A minibinder for a Nitrososphaerota transcriptional regulator

The binder covers an exposed strand near the N-terminus of this transcriptional regulator from Nitrososphaerota, along with the helical surface beside it. In the 67-residue starting design, the first strand pairs with the target's strand, and the first helix lies against the target's hydrophobic side chains.

Target sequence, possibly a single domain: MPRYRLTIRRTFGDLSLETDRLEELVESADKLVSAAKMIESRVGATEQLHGQTEDTAGTARKRRGRSEAALALDAIERLLIPSGFFSTPKTTAEVRLKIAEATGLKLQSRKVSQALGYLYNQKKLTRVGQRGNYRWLKK

Starting design: SDYEIERFIRVAKEIFRNIKDRLYEDDIVIFEYTSELKDGRRLVVRIYFFREDEDDWYPEYRIELVQ

Predicted complex (target, then binder):
Amino acid sequence: MPRYRLTIRRTFGDLSLETDRLEELVESADKLVSAAKMIESRVGATEQLHGQTEDTAGTARKRRGRSEAALALDAIERLLIPSGFFSTPKTTAEVRLKIAEATGLKLQSRKVSQALGYLYNQKKLTRVGQRGNYRWLKK
Amino acid sequence: SDYEIERFIRVAKEIFRNIKDRLYEDDIVIFEYTSELKDGRRLVVRIYFFREDEDDWYPEYRIELVQ
Repeated sequence: MPRYRLTIRRTFGDLSLETDRLEELVESADKLVSAAKMIESRVGATEQLHGQTEDTAGTARKRRGRSEAALALDAIERLLIPSGFFSTPKTTAEVRLKIAEATGLKLQSRKVSQALGYLYNQKKLTRVGQRGNYRWLKK
Repeated sequence: SDYEIERFIRVAKEIFRNIKDRLYEDDIVIFEYTSELKDGRRLVVRIYFFREDEDDWYPEYRIELVQ
């Protein structure tokens, strides 16, 4: 008896739908996305709105002080490299997840990739693979 | 069956295409299919959608046999 699950993992946590009917995933996906938006709105209103206020206010974006690329660079250089995280090859996605785990910062993949490329150009990291499939490791 | 897994993957990709414009860039969307094999093990197929590079969402597939 097969089971199907759809999960949207977002800042507030996971929201899931589970069913034994694949058609129910199709019919209910929009409702799940709408519920995730509603929960995000409620959580944002009742919690510290540090980064989320910047996303919703628009004008706060002009004052963020440090770019996400600079934040990614700082986290990688100060936390991840010294910890030995890059002793085995890591994808950009793994780096992004590790930064979030270590600092709570949910940085854009593009900005993490920019920081990794910068460190590669500075000879502080190396990489293996080919374009679109690079893995990053200590030099 | 292989047919059911292929159908699941096709439908999951279609659902994701329909909702992706309403997702935040750091969201992860996970589709999971679970079935029981003849020997009692469970086959679990997962598809993760996340943004790895600029503006593009990438699927990553995981297949497990669970006792």

Every structure and binding outcome here is computed, with nothing measured in the laboratory. Each variant is made from the best design so far, called the parent, and compared with it. Replacements are always in the binder.

The first variant combines V11L, at a helix position touching target L22, with Y33W, at a strand position resting on target P2 and Y4. Computed binding goes down. The leucine still meets L22, but the tryptophan keeps only Y4 and the binder shifts. The larger ring may fit poorly, though either replacement could be responsible.

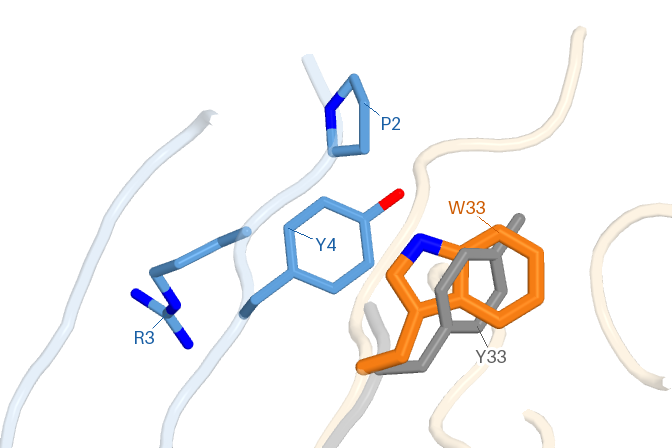
Y33W near target P2, R3 and Y4, with the old binder overlaid on the new pose; the old side chain is gray, the new one orange and target residues blue. Throughout, dashed lines are the polar contacts of just the one model drawn; some don't hold up in repeat predictions, and the text doesn't count them.

V11I alone adds one carbon to the valine that touches target L22. Predicted affinity is essentially unchanged. Isoleucine makes the same contact, so the extra bulk appears to fit without adding anything.

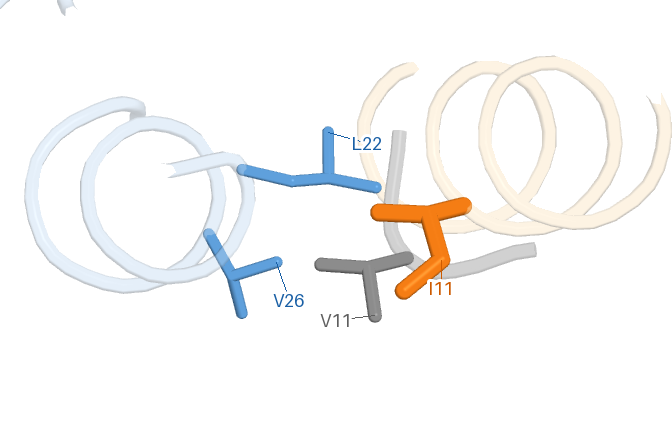
V11I with target L22 and V26.

Y24W changes a loop residue lying against target R10 and E40, while T34P changes a strand residue whose backbone hydrogen-bonds to target R3. This is a much poorer predicted binder. The tryptophan keeps both neighbors, but the proline merely touches R3. The pose moves, and binder Y33 leaves target P2, although binder E25 gains a hydrogen bond to target Q114. Proline has no backbone NH and disrupts strand pairing, making it the likelier cause.

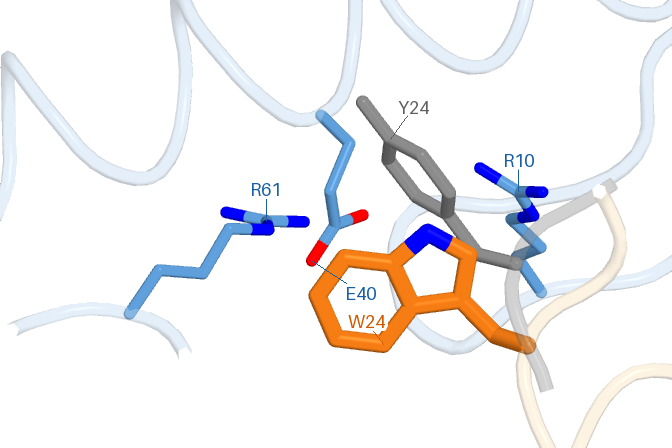
Y24W with target R10, E40 and R61.

V29I and F31L both sit in the first strand, where the valine grazes target L6 and T7 and the phenylalanine rests on L6. The variant scores level with the parent. In a shifted pose, the new isoleucine reaches target I8 and the leucine holds L6, suggesting that this contact needs no aromatic ring.

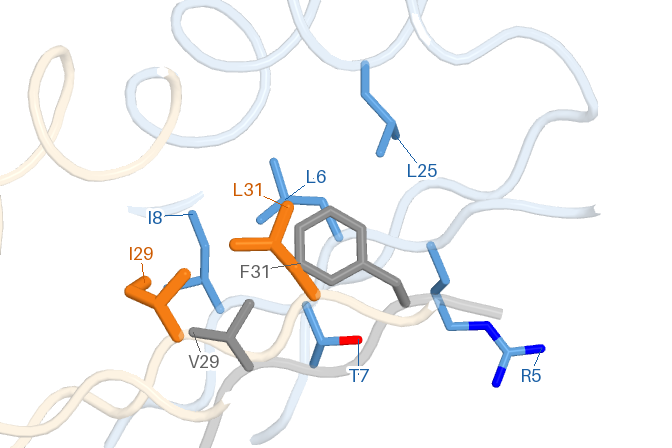
F31L and V29I with target R5, L6, T7, I8 and L25.

I19E replaces a helix residue touching target V33, and I30N replaces one paired through its backbone with target T7. Computed binding falls steeply, and no reliable complex emerges. A charge facing valine and an asparagine ill suited to a strand could each contribute.

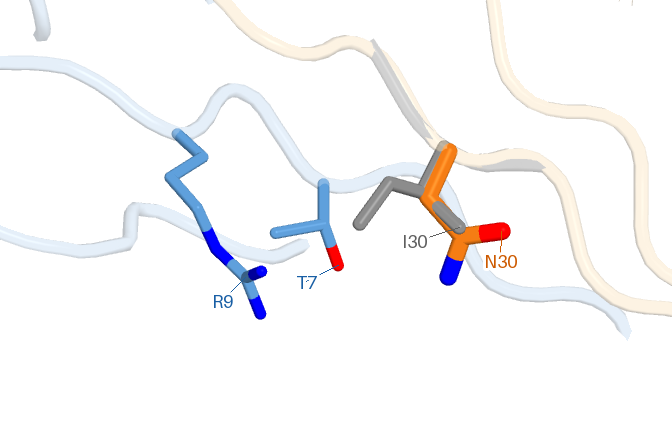
I30N near target T7 and R9, with the variant placed on the parent's pose.

V11Y changes the residue against target L22, and R51Q changes a second-strand arginine near the like charge of target R110. Predicted affinity stays about the same. The binder shifts, with the tyrosine touching target L22 and V26, the glutamine brushing target R63 and K111, and binder E52 hydrogen-bonding to target S67. Position 11 evidently has room, but the wider contact and the removed charge bring no net gain.

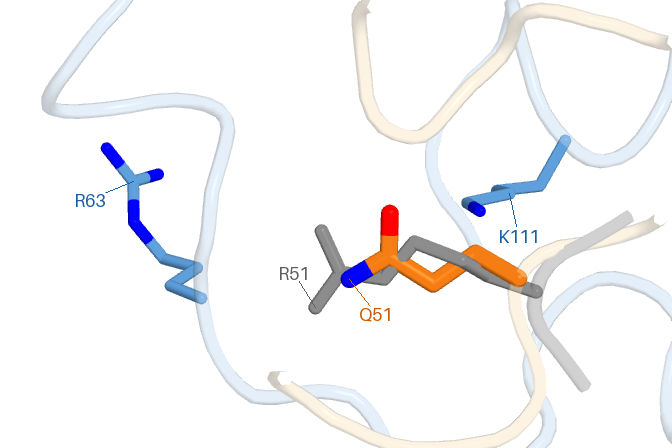
R51Q near target R63 and K111, with the old binder overlaid on the new pose.

I30S replaces just the isoleucine paired with target T7. The result is a poorer predicted binder. The backbone hydrogen bond survives in a shifted pose, so the loss may reflect weaker support for the strand from a small polar side chain.

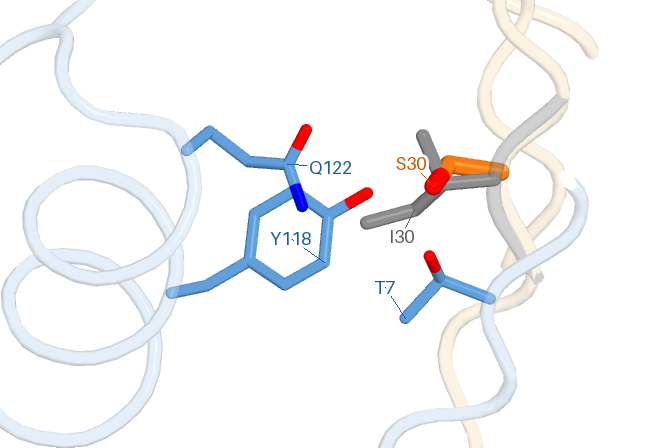
I30S near target T7, Y118 and Q122, with the old binder overlaid on the new pose.

Y24M exchanges the ring lying against target R10 and E40 for a flexible chain. Computed binding holds steady. Methionine touches only R10, which suggests that the E40 contact is dispensable.

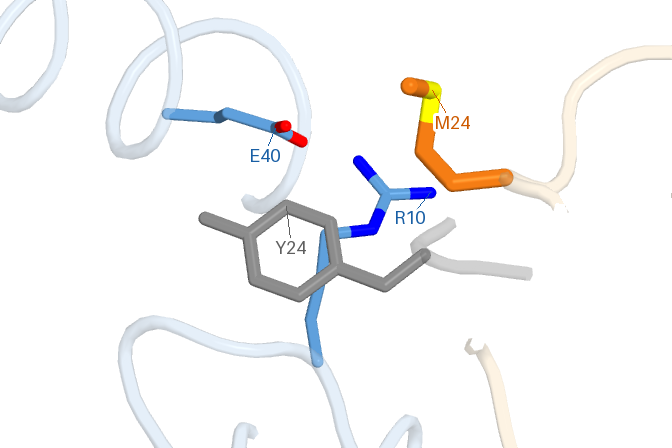
Y24M with target R10 and E40.

I19L alters the residue against target V33, and I28Y alters one that both touches target R9 and pairs with its backbone. Predicted affinity is far lower, with no dependable placement of the binder. Both side chains remain largely hydrophobic, so shape may be the problem, but their effects cannot be separated.

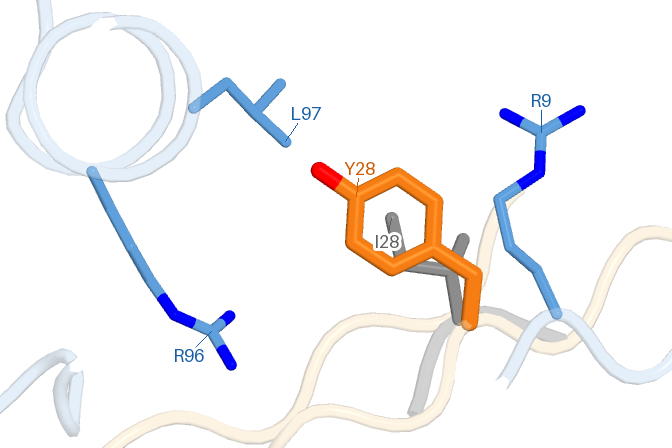
I28Y near target R9, R96 and L97, with the variant placed on the parent's pose.

I30F puts an aromatic ring at the position paired with target T7. It scores below the parent. The backbone bond remains and the ring now touches T7 as the pose moves, so the contacts do not explain the drop. Since serine also loses ground, isoleucine's compact, branched shape may be what suits this position.

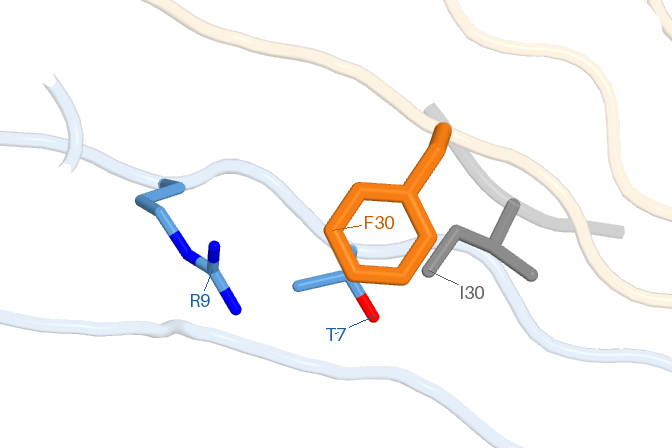
I30F with target T7 and R9.

F31N replaces the phenylalanine resting on target L6. Computed binding goes down. The binder shifts, and asparagine only skims target R5, L6 and L25. A short polar group probably cannot cover this hydrophobic spot as phenylalanine or leucine does.

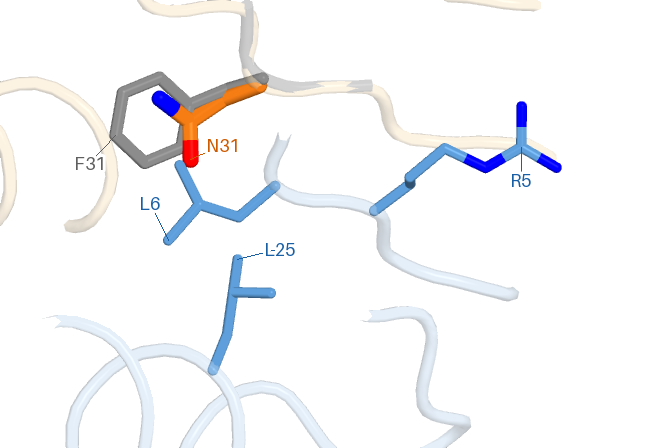
F31N near target R5, L6 and L25, with the old binder overlaid on the new pose.

R7T shortens a helix residue touching target L22, and Y24I replaces the tyrosine against target R10 and E40. The pair makes little difference to predicted affinity. In the shifted pose, threonine hardly reaches L22 and isoleucine keeps only R10, so neither original side chain looks essential.

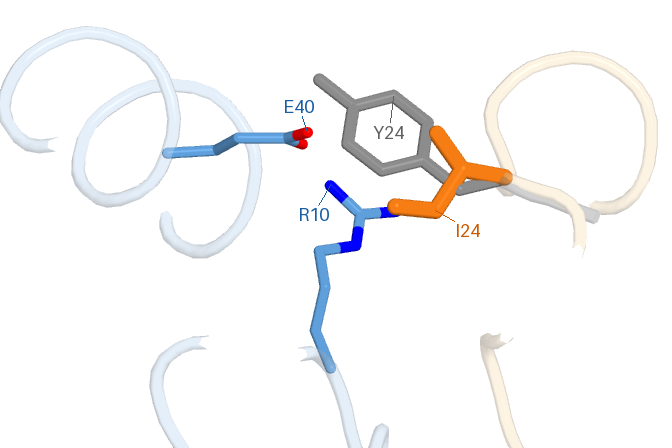
Y24I near target R10 and E40, with the old binder overlaid on the new pose.

F31K places lysine where phenylalanine meets target L6. This variant is a far poorer predicted binder and has no convincing docked structure. Burying a charge against leucine, near the positive target R5, is probably costlier than burying a neutral asparagine.

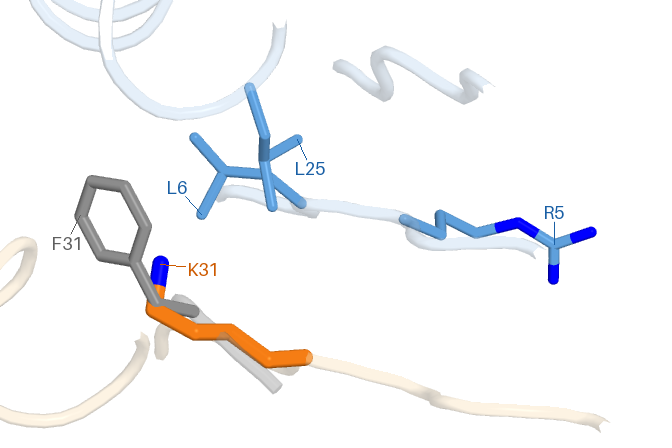
F31K with target R5, L6 and L25.

I19S replaces only the helix residue touching target V33. Predicted affinity is lower. Serine scarcely reaches V33, and although the shifted pose brings binder F31 onto target L25, that apparently fails to make up for the lost hydrophobic contact.

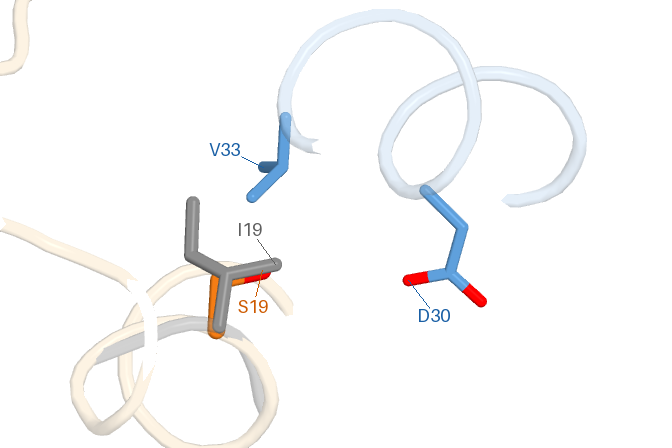
I19S near target D30 and V33, with the old binder overlaid on the new pose.

E60I changes a third-strand glutamate that has no consistent contact with the target. Computed binding goes up, and this variant becomes the parent. The pose shifts, but isoleucine has no consistent partner either, leaving the gain unexplained by its contacts. It may stabilize the sheet or make that face easier to bury.

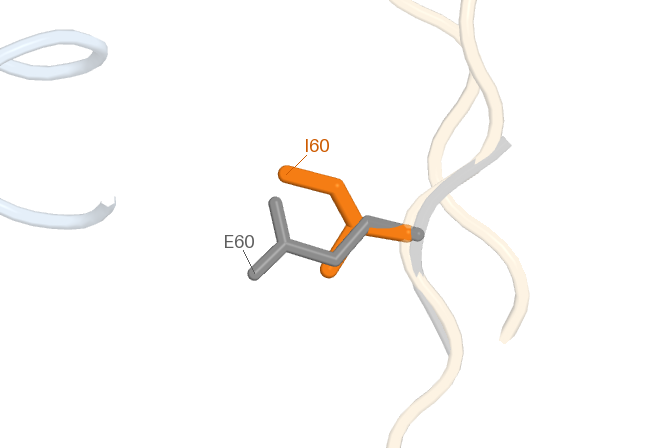
E60I, with the old binder overlaid on the new pose and no target residue near enough to draw.

On this parent, E4D shortens a helix residue grazing target P2, and F50L replaces a second-strand residue resting on target Q114. The variant is a better predicted binder, and both replacements are carried forward. The pose moves again, with aspartate making no lasting contact and leucine settling on target A93. The smaller hydrophobe may let the sheet sit more closely against that helix, although neither replacement is tested alone.

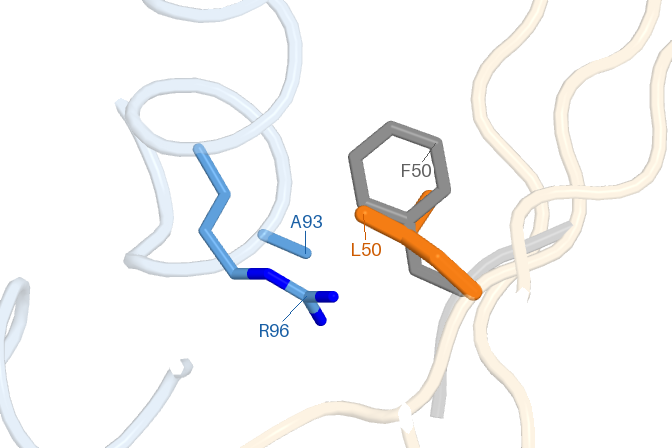
F50L near target A93 and R96, with the old binder overlaid on the new pose.

Y24N replaces the tyrosine against target R10 and E40, and E36P replaces a first-strand glutamate with no regular target partner. The variant scores about even with the parent and is not kept. Asparagine touches R10 and hydrogen-bonds to E40, proline brushes target M1 and P2, and binder D26 meets target Q108. This proline lies beyond the paired stretch, which may be why it is tolerated.

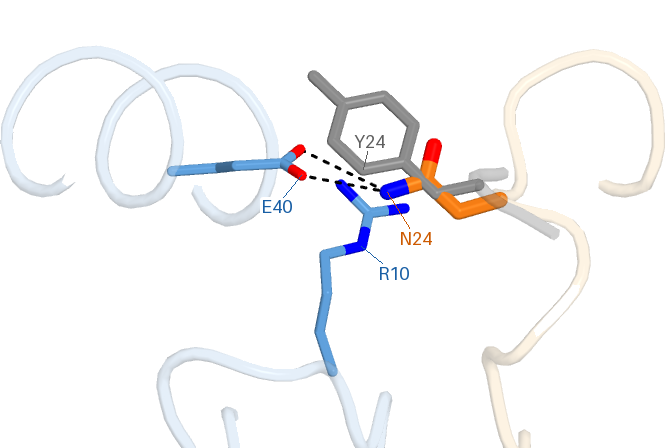
Y24N with target R10 and E40.

The best design overall carries E4D, F50L and E60I. It has higher predicted affinity than the start and a confidently modelled interface.

Final design: SDYDIERFIRVAKEIFRNIKDRLYEDDIVIFEYTSELKDGRRLVVRIYFLREDEDDWYPIYRIELVQ

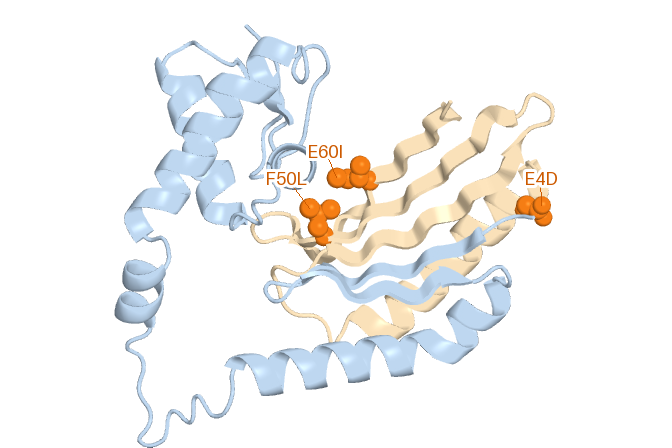
The final complex, with the target pale blue, the binder pale orange and side chains that differ from the start as orange spheres.

The predictions favor an unbroken strand pairing, with binder I28, I30, E32 and T34 bonded to the backbone of target R9, T7, R5 and R3. Isoleucine does best among the residues tried at binder position 30, and position 31 needs a hydrophobe such as phenylalanine or leucine against target L6. Alongside, binder I15 covers target L25 and V26, and I19 covers target V33. Binder R22, D27 and E32 form salt bridges with target D30, R10 and R5, though these are untested. Binder positions 11 and 24 appear to accept varied side chains.

The final model also favors a hydrophobic sheet face against a second target helix. Binder Y48, L50 and now I60 together cover target A93, E94 and L97, bordered by hydrogen bonds from binder D53 to target S109 and a salt bridge from binder R62 to target E101. The predictions argue against polar or charged residues at binder position 31, serine at 19, and serine or phenylalanine at 30. Less certainly, because they appear only alongside other replacements, they also disfavor proline within the paired stretch and larger side chains at 28 and 33.